Q: The target is an HTH lysR-type domain-containing protein from Pedobacter quisquiliarum.

Target sequence: MPPIKSITLNIHQLEHIIALDRFKNLSKAAEYCYVAEATLNTTIKKLEVQLGIVLFTRVQKHVYTTDAGAEIIVEAKKIVEQSEVLVATAKKIKSNLTAQAKVLADQTLV

Starting nanobody: QVQLVETGGGLVQPGGSLRLSCTASGFTVDFYNMTWYRQAPGKQRELVAVIRSSGSSTNYTDSVRGRFTISRDNTKNMVYLQMNSLKPEDTAVYYCNVGFRDSWGQGTQVTVSS

Here is the predicted structure of the unmutated complex.
């Protein structure tokens, strides 16, 4: 059994499983994620192998999230939301640093 | 906190145009995926358009591709849906949303009928 500690997660992989859970349809999830349907399916299957957990099943062309998948997706949503917070925080810091650099440059020009 | 207010809906004839606006407060729209959904009577809410935070790439459901355009204005903190060549099938309540949040506003009604 591969150790879970060695799993490398990508934010886009997490977005893909969250989108598939939201839309329950590969085509609509792929449209949201701006990727080909085949790419979305491959990415999700690779993540399932890495985790050792089946996240989704398909019954008569409908996509269903497994109970285990639902638990994983709860955590995936927290990670994606926090990554959005990180980016927003970085923008605010960059804006403050740019404003401070301009003030200092103006003060040193005599 | 986070608020999204949809405006710009109305009654329009087939072939007409409308521009929907989504006013955001409590966050800045340019760093989040922003989405328009719609819900026709008796149907589930469906994806219409998305504008992604990275690269500002857009995508659309097939039934509106080429007729609708999603955009955003970071200076006004707004997201728009320009709807051209409207059809009766476009009649629905339209909602905007941020990321995968589960909170929804009142939406704005679009009615396309002759």

A: All structures and binding effects here are computed estimates that only experiments could confirm.

Q: Numbering each chain sequentially, the first round gives the binder lysine in place of Ser53 and serine in place of Arg101. What happens?

A: The modelled interaction gets much stronger, and this becomes the parent sequence. In CDR2, Ser53 has no steady contact, whereas lysine forms a salt bridge with target Glu84. In CDR3, Arg101's bridges to target Glu81 and Glu84 give way to a backbone hydrogen bond from Ser101 to target Arg22. Binder Asn97 also gains a bond to Arg22, and binder Asn33 settles against target Tyr32. Either substitution could be responsible.

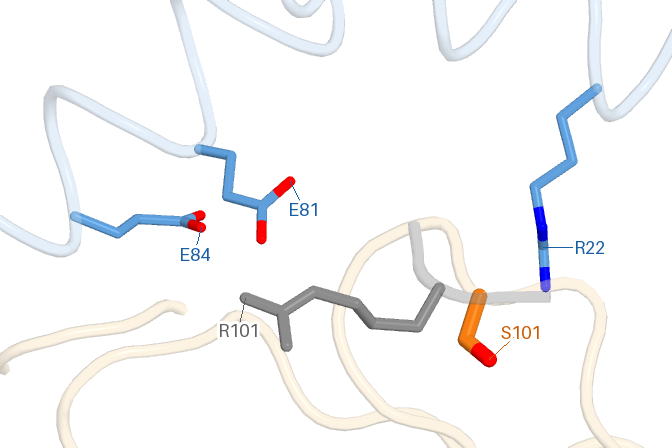
Serine in place of Arg101 near target Arg22, Glu81 and Glu84, with the old side chain gray, the new orange and target residues blue. Here and below, any dashes link polar atoms that lie close in one sampled model; only those that persist from model to model count as bonds in the text.

Q: What about serine in place of Gly55 and leucine in place of Ser57, both in CDR2?

A: The pair ranks higher and is carried forward. Position 55 makes no lasting contact either way. Leucine, like the serine before it, lies against target Tyr34, and its larger nonpolar surface may cover that ring better, though its contribution is not isolated.

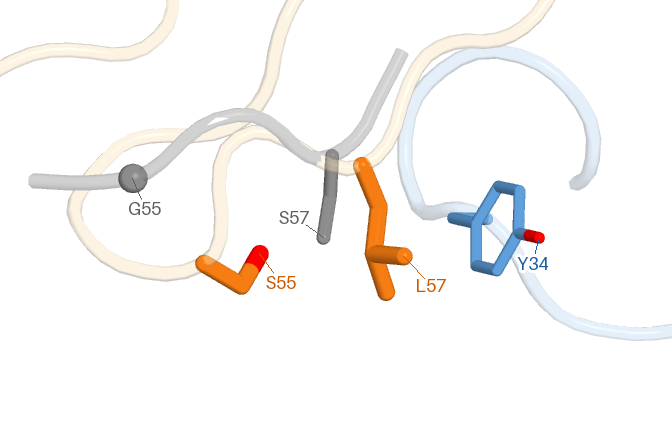
Leucine in place of Ser57 and serine in place of Gly55, with target Tyr34.

Q: Next, valine in place of Thr58 and isoleucine in place of Phe100?

A: These are predicted to diminish binding sharply, leaving no reliable pose. Thr58 only grazes target Tyr34, but Phe100 in CDR3 nestles among target Glu15, Ile18, Ala19, Arg22 and Tyr32, with its backbone bonded to Arg22. Branched isoleucine may fill that space less well than a flat ring.

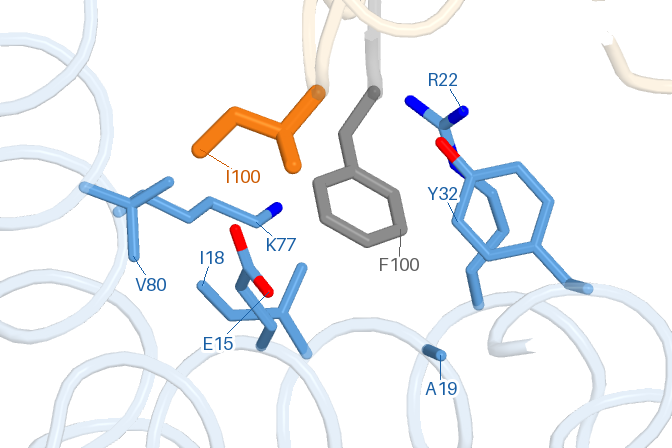
Isoleucine in place of Phe100, with target Glu15, Ile18, Ala19, Arg22 and Tyr32.

Q: And histidine in place of Gly99, with tyrosine in place of Phe100?

A: The variant is far inferior by the score and cannot be placed with confidence. In the parent, Gly99's backbone hydrogen-bonds to target Tyr32. A side chain there could crowd the loop, or tyrosine's extra hydroxyl could fit poorly where Phe100 sits.

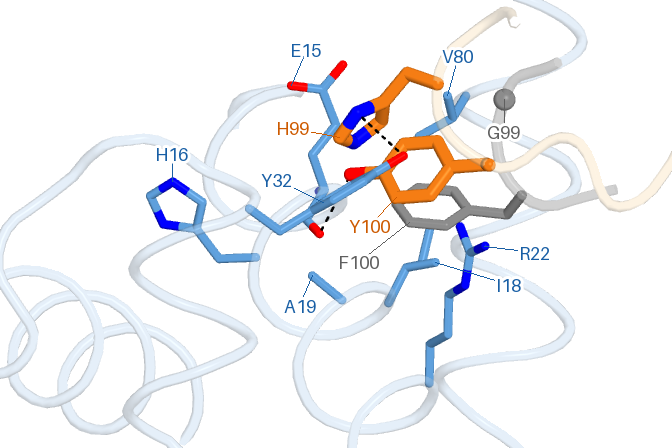
Histidine in place of Gly99 and tyrosine in place of Phe100, near target Ile18, Arg22 and Tyr32.

Q: How does serine in place of Lys53 fare, with arginine in place of Ser101?

A: It ranks much lower. With both original residues back, position 53 loses its bridge to target Glu84, and binder Asn97 its bond to target Arg22. Ser101's backbone bond goes too, while arginine merely brushes target Arg22, Glu81 and Glu84. This supports the first round's pair without separating its members.

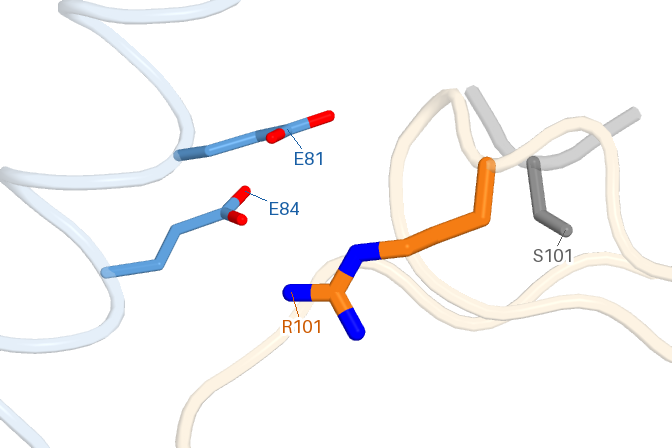
Arginine in place of Ser101, with target Glu81 and Glu84.

Q: Suppose arginine in place of Ser101 comes with serine in place of Leu57?

A: The modelled interaction gets much weaker. Serine still meets target Tyr34, and Arg101 keeps the backbone bond to target Arg22. However, binder Asn33 in CDR1 loses its hydrogen bonds to target Glu15 and Tyr32, along with its packing on that ring, suggesting a disturbance beyond the substituted sites.

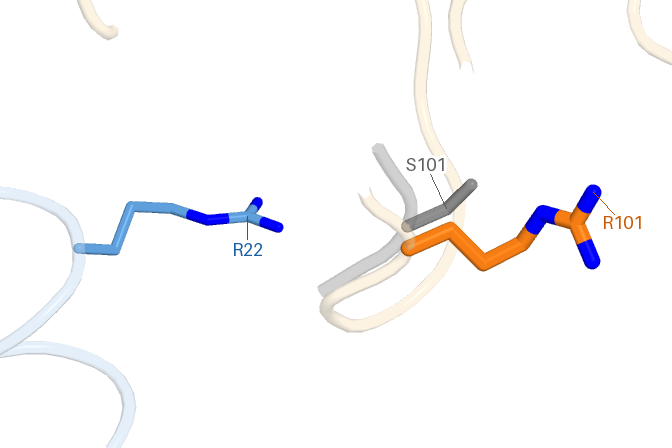
Arginine in place of Ser101, beside target Arg22.

Q: What follows from lysine in place of Asn33 and glutamine in place of Asp102?

A: Predicted binding falls steeply, and no dependable pose emerges. Compact Asn33 bonds to target Glu15 and Tyr32, and lysine may be too long for that spot. In CDR3, neutral glutamine cannot reproduce Asp102's salt bridge with target Arg22.

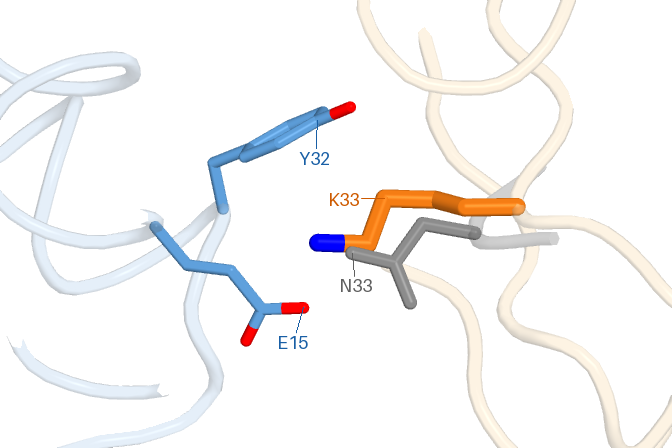
Lysine in place of Asn33, with target Glu15 and Tyr32.

Q: Now isoleucine in place of Leu57, with arginine in place of Ser101?

A: This is much inferior by the score. Both positions keep their contacts, with target Tyr34 and Arg22 respectively. Elsewhere, binder Lys53 gains a bridge to target Glu15 and binder Ser54 a bond to target Lys91. But binder Asn33 lets go of Glu15, and binder Arg52 loses its bond to the target's Tyr32 backbone and its packing on Cys33. Arg101 recurs in these setbacks, making it a suspect, though it never appears alone.

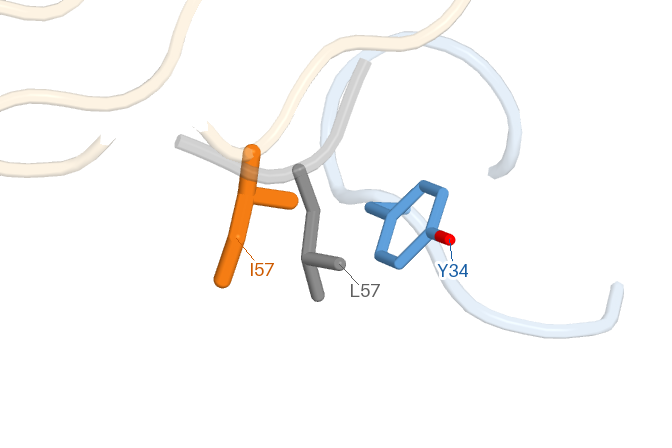
Isoleucine in place of Leu57, beside target Tyr34.

Q: What if glutamate in place of Val50 accompanies isoleucine in place of Leu57?

A: The design ranks far lower, with its position on the target unresolved. Val50 in CDR2 rests against target Tyr32, where a longer, charged side chain plausibly fits badly. Isoleucine could also alter the contact Leu57 makes with target Tyr34.

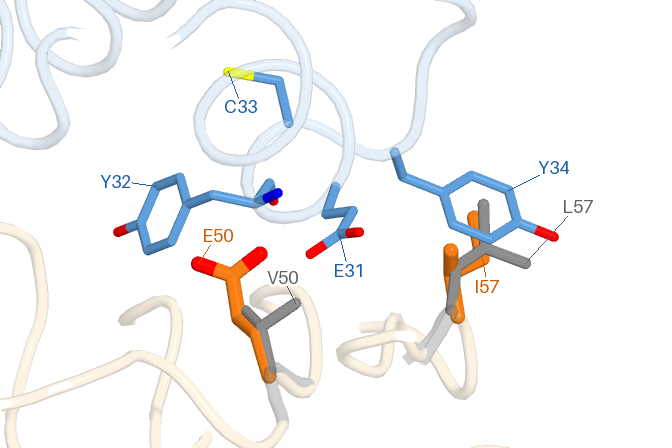
Glutamate in place of Val50 and isoleucine in place of Leu57, overlaid on the parent's pose near target Tyr32 and Tyr34.

Q: And serine in place of Arg52, plus glutamine in place of Asn59?

A: Together they are predicted to diminish binding greatly, and the pose is uncertain. Arg52 bridges to target Glu15, bonds to the target's Tyr32 backbone and lies along Cys33 and Tyr34. Serine has neither that reach nor that charge. Asn59 touches target Glu31 and Tyr34 and bonds to the Glu31 backbone, a spacing that longer glutamine may miss.

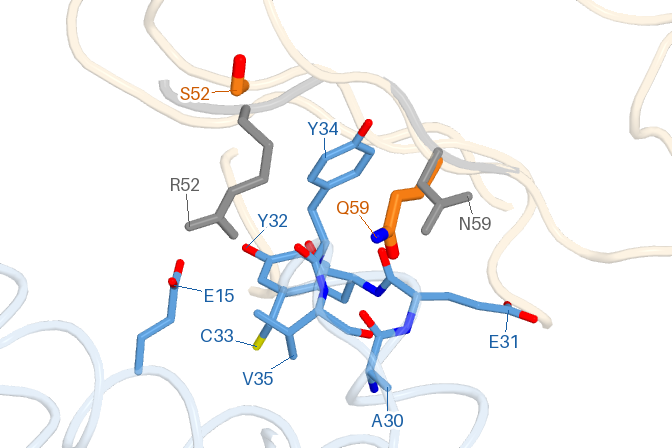
Serine in place of Arg52 and glutamine in place of Asn59, overlaid on the parent's pose near target Glu15, Glu31 and Tyr34.

Q: How about glutamine in place of Asn33 and valine in place of Leu57?

A: The modelled interaction weakens greatly. Valine still touches target Tyr34. Glutamine stays against target Tyr32, bonding to its backbone, but lacks Asn33's bond to target Glu15. Binder Arg52 loses its links to target Glu15, Tyr32 and Cys33. New contacts, from binder Lys53 to Glu15 and from binder Val50 and Arg52 to Tyr34, apparently do not compensate.

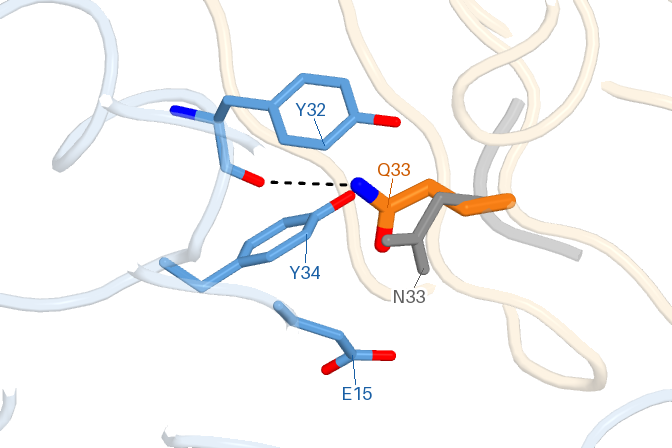
Glutamine in place of Asn33, with target Glu15, Tyr32 and Tyr34.

Q: In CDR1, what do glutamate in place of Asp30 and aspartate in place of Phe31 do?

A: They are predicted to boost binding, and the variant becomes the parent sequence. Asp30 has no stable partner, but the longer glutamate reaches target Lys91 for a salt bridge. Phe31 leans on target Ala88 and Lys91, while aspartate keeps the Lys91 contact and adds its own bridge. Negative charge seems to suit this edge of the site.

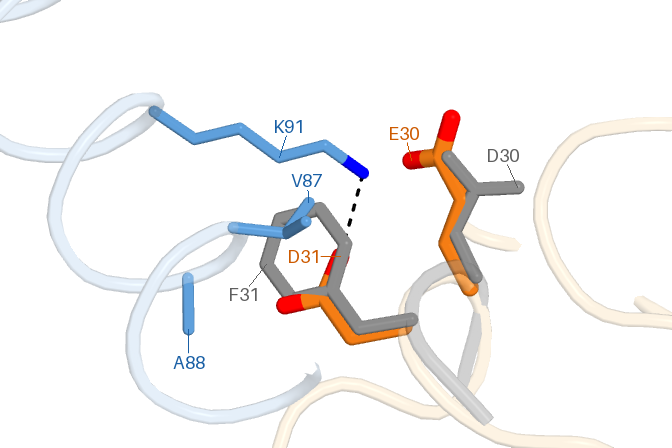
Glutamate in place of Asp30 and aspartate in place of Phe31, with target Ala88 and Lys91.

Q: Then serine in place of Asp31 and histidine in place of Lys53?

A: That ranks far below the new parent. Serine touches target Ala88 but gives up the bridge to Lys91. Histidine, shorter and mostly neutral, finds no steady replacement for Lys53's bridge to target Glu84. Binder Asn33 also stops packing on target Tyr32. Although binder Glu30 gains contacts with Lys91, the lost charge pairs probably matter more.

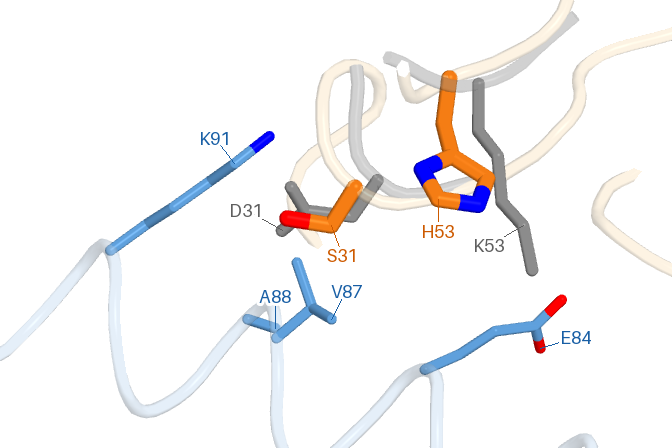
Serine in place of Asp31 and histidine in place of Lys53, near target Glu84, Ala88 and Lys91.

Q: What comes of aspartate in place of Leu57 and proline in place of Phe100?

A: The modelled interaction becomes far weaker, without a trustworthy pose. Aspartate puts charge where leucine covers target Tyr34. Proline restricts the backbone and lacks Phe100's broad surface for target Ile18, Ala19 and their neighbors. Either could be costly.

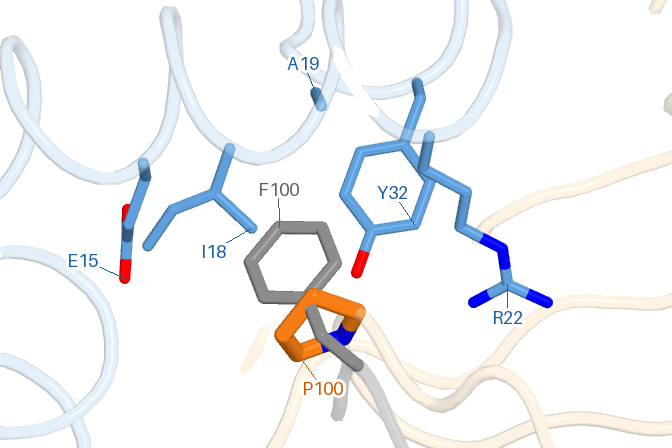
Proline in place of Phe100, with target Glu15, Ile18, Ala19, Arg22 and Tyr32.

Q: And leucine in place of Val50, with aspartate in place of Asn97?

A: By the score it is far inferior, and its placement is unclear. Leucine may be too bulky where Val50 meets target Tyr32. Aspartate could in principle turn Asn97's hydrogen bond with target Arg22 into a salt bridge, so the parent's contacts do not readily explain the drop.

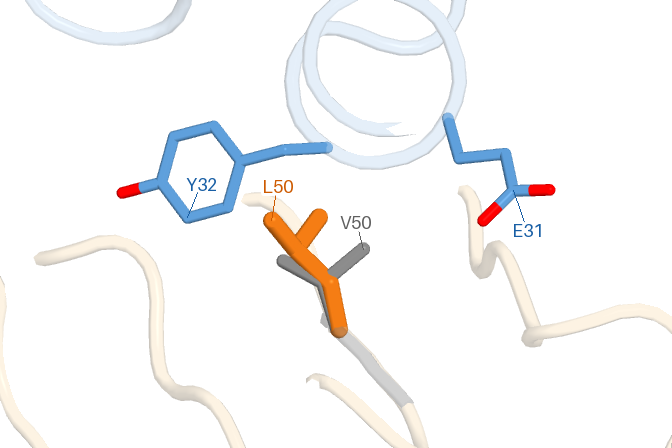
Leucine in place of Val50, overlaid on the parent's pose near target Glu31 and Tyr32.

Q: What about arginine in place of Asn59 and aspartate in place of Phe100?

A: A large loss of binding is predicted, with no convincing pose. Arginine might complement target Glu31, but could be too long to keep Asn59's bond to its backbone. Aspartate replaces Phe100's ring with a charge beside target Ile18, Ala19 and Glu15, probably a poor match.

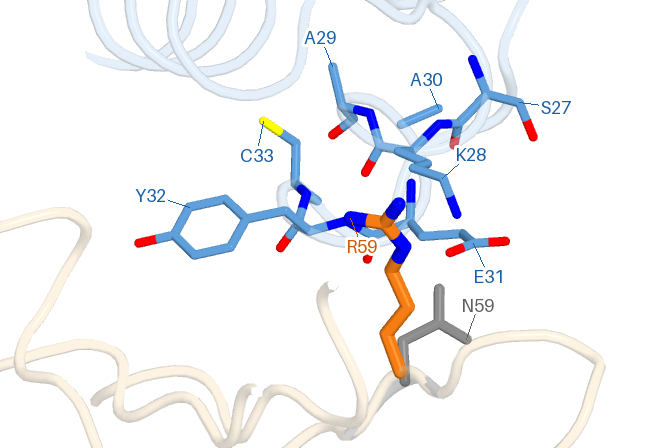
Arginine in place of Asn59, overlaid on the parent's pose near target Lys28, Glu31 and Tyr32.

Q: How does tryptophan in place of the binder's Tyr32 fare, with glutamate in place of Leu57?

A: It ranks much lower and yields no credible pose. Binder Tyr32 in CDR1 rests on target Glu84, where a larger ring may not fit. Glutamate trades leucine's nonpolar contact with target Tyr34 for a charge. Their effects cannot be separated.

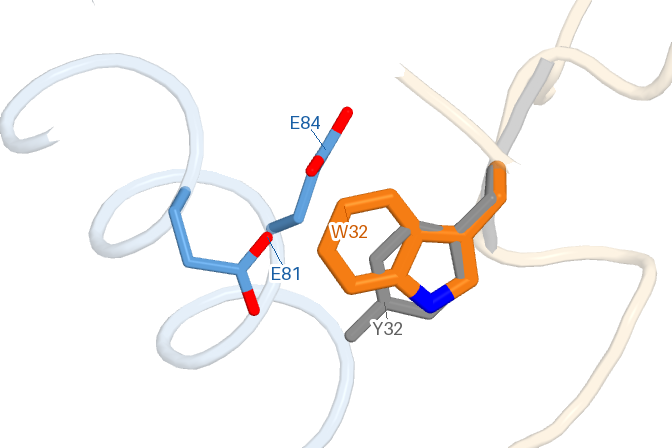
Tryptophan in place of binder Tyr32, overlaid on the parent's pose near target Glu81 and Glu84.

Q: Which design is best overall?

A: The parent sequence carrying Glu30, Asp31, Lys53, Ser55, Leu57 and Ser101 ranks far above the start, with a confidently predicted interface.

Final sequence: QVQLVETGGGLVQPGGSLRLSCTASGFTVEDYNMTWYRQAPGKQRELVAVIRKSSSLTNYTDSVRGRFTISRDNTKNMVYLQMNSLKPEDTAVYYCNVGFSDSWGQGTQVTVSS

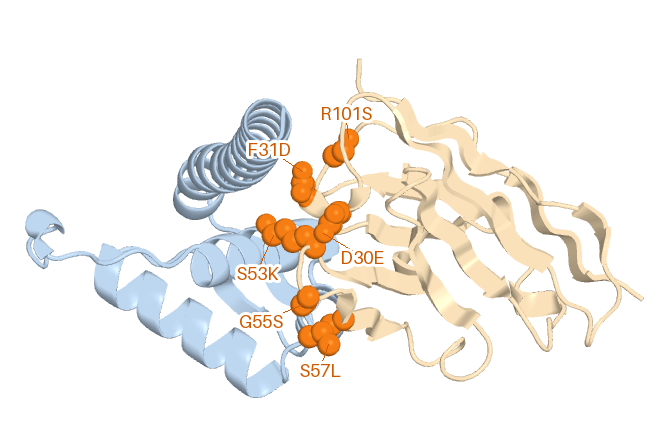
The final complex, with the target pale blue, the binder pale orange and side chains differing from the start as orange spheres.

Q: What does this target want from a binder?

A: The predictions favor a nonpolar core, with Phe100 against target Ile18, Ala19 and Tyr32, Val50 on that same tyrosine, and Leu57 on target Tyr34. Framework residues Tyr37 and Leu47, never varied, cover target Phe23.

Around this core they favor complementary charges: Arg52 for target Glu15, Lys53 for target Glu84, Asp102 for target Arg22, and Glu30 and Asp31 for target Lys91. Compact residues supply hydrogen bonds, with Asn33 reaching target Glu15 and Tyr32, Asn59 the target's Glu31 backbone, Gly99 target Tyr32, and Asn97 and the Ser101 backbone target Arg22.

They disfavor replacing Phe100, restoring Arg101, lengthening the side chains at binder positions 33, 50 or 59, putting acids at 57, and breaking the parent's salt bridges. Because every substitution comes paired with another, these preferences remain inferences.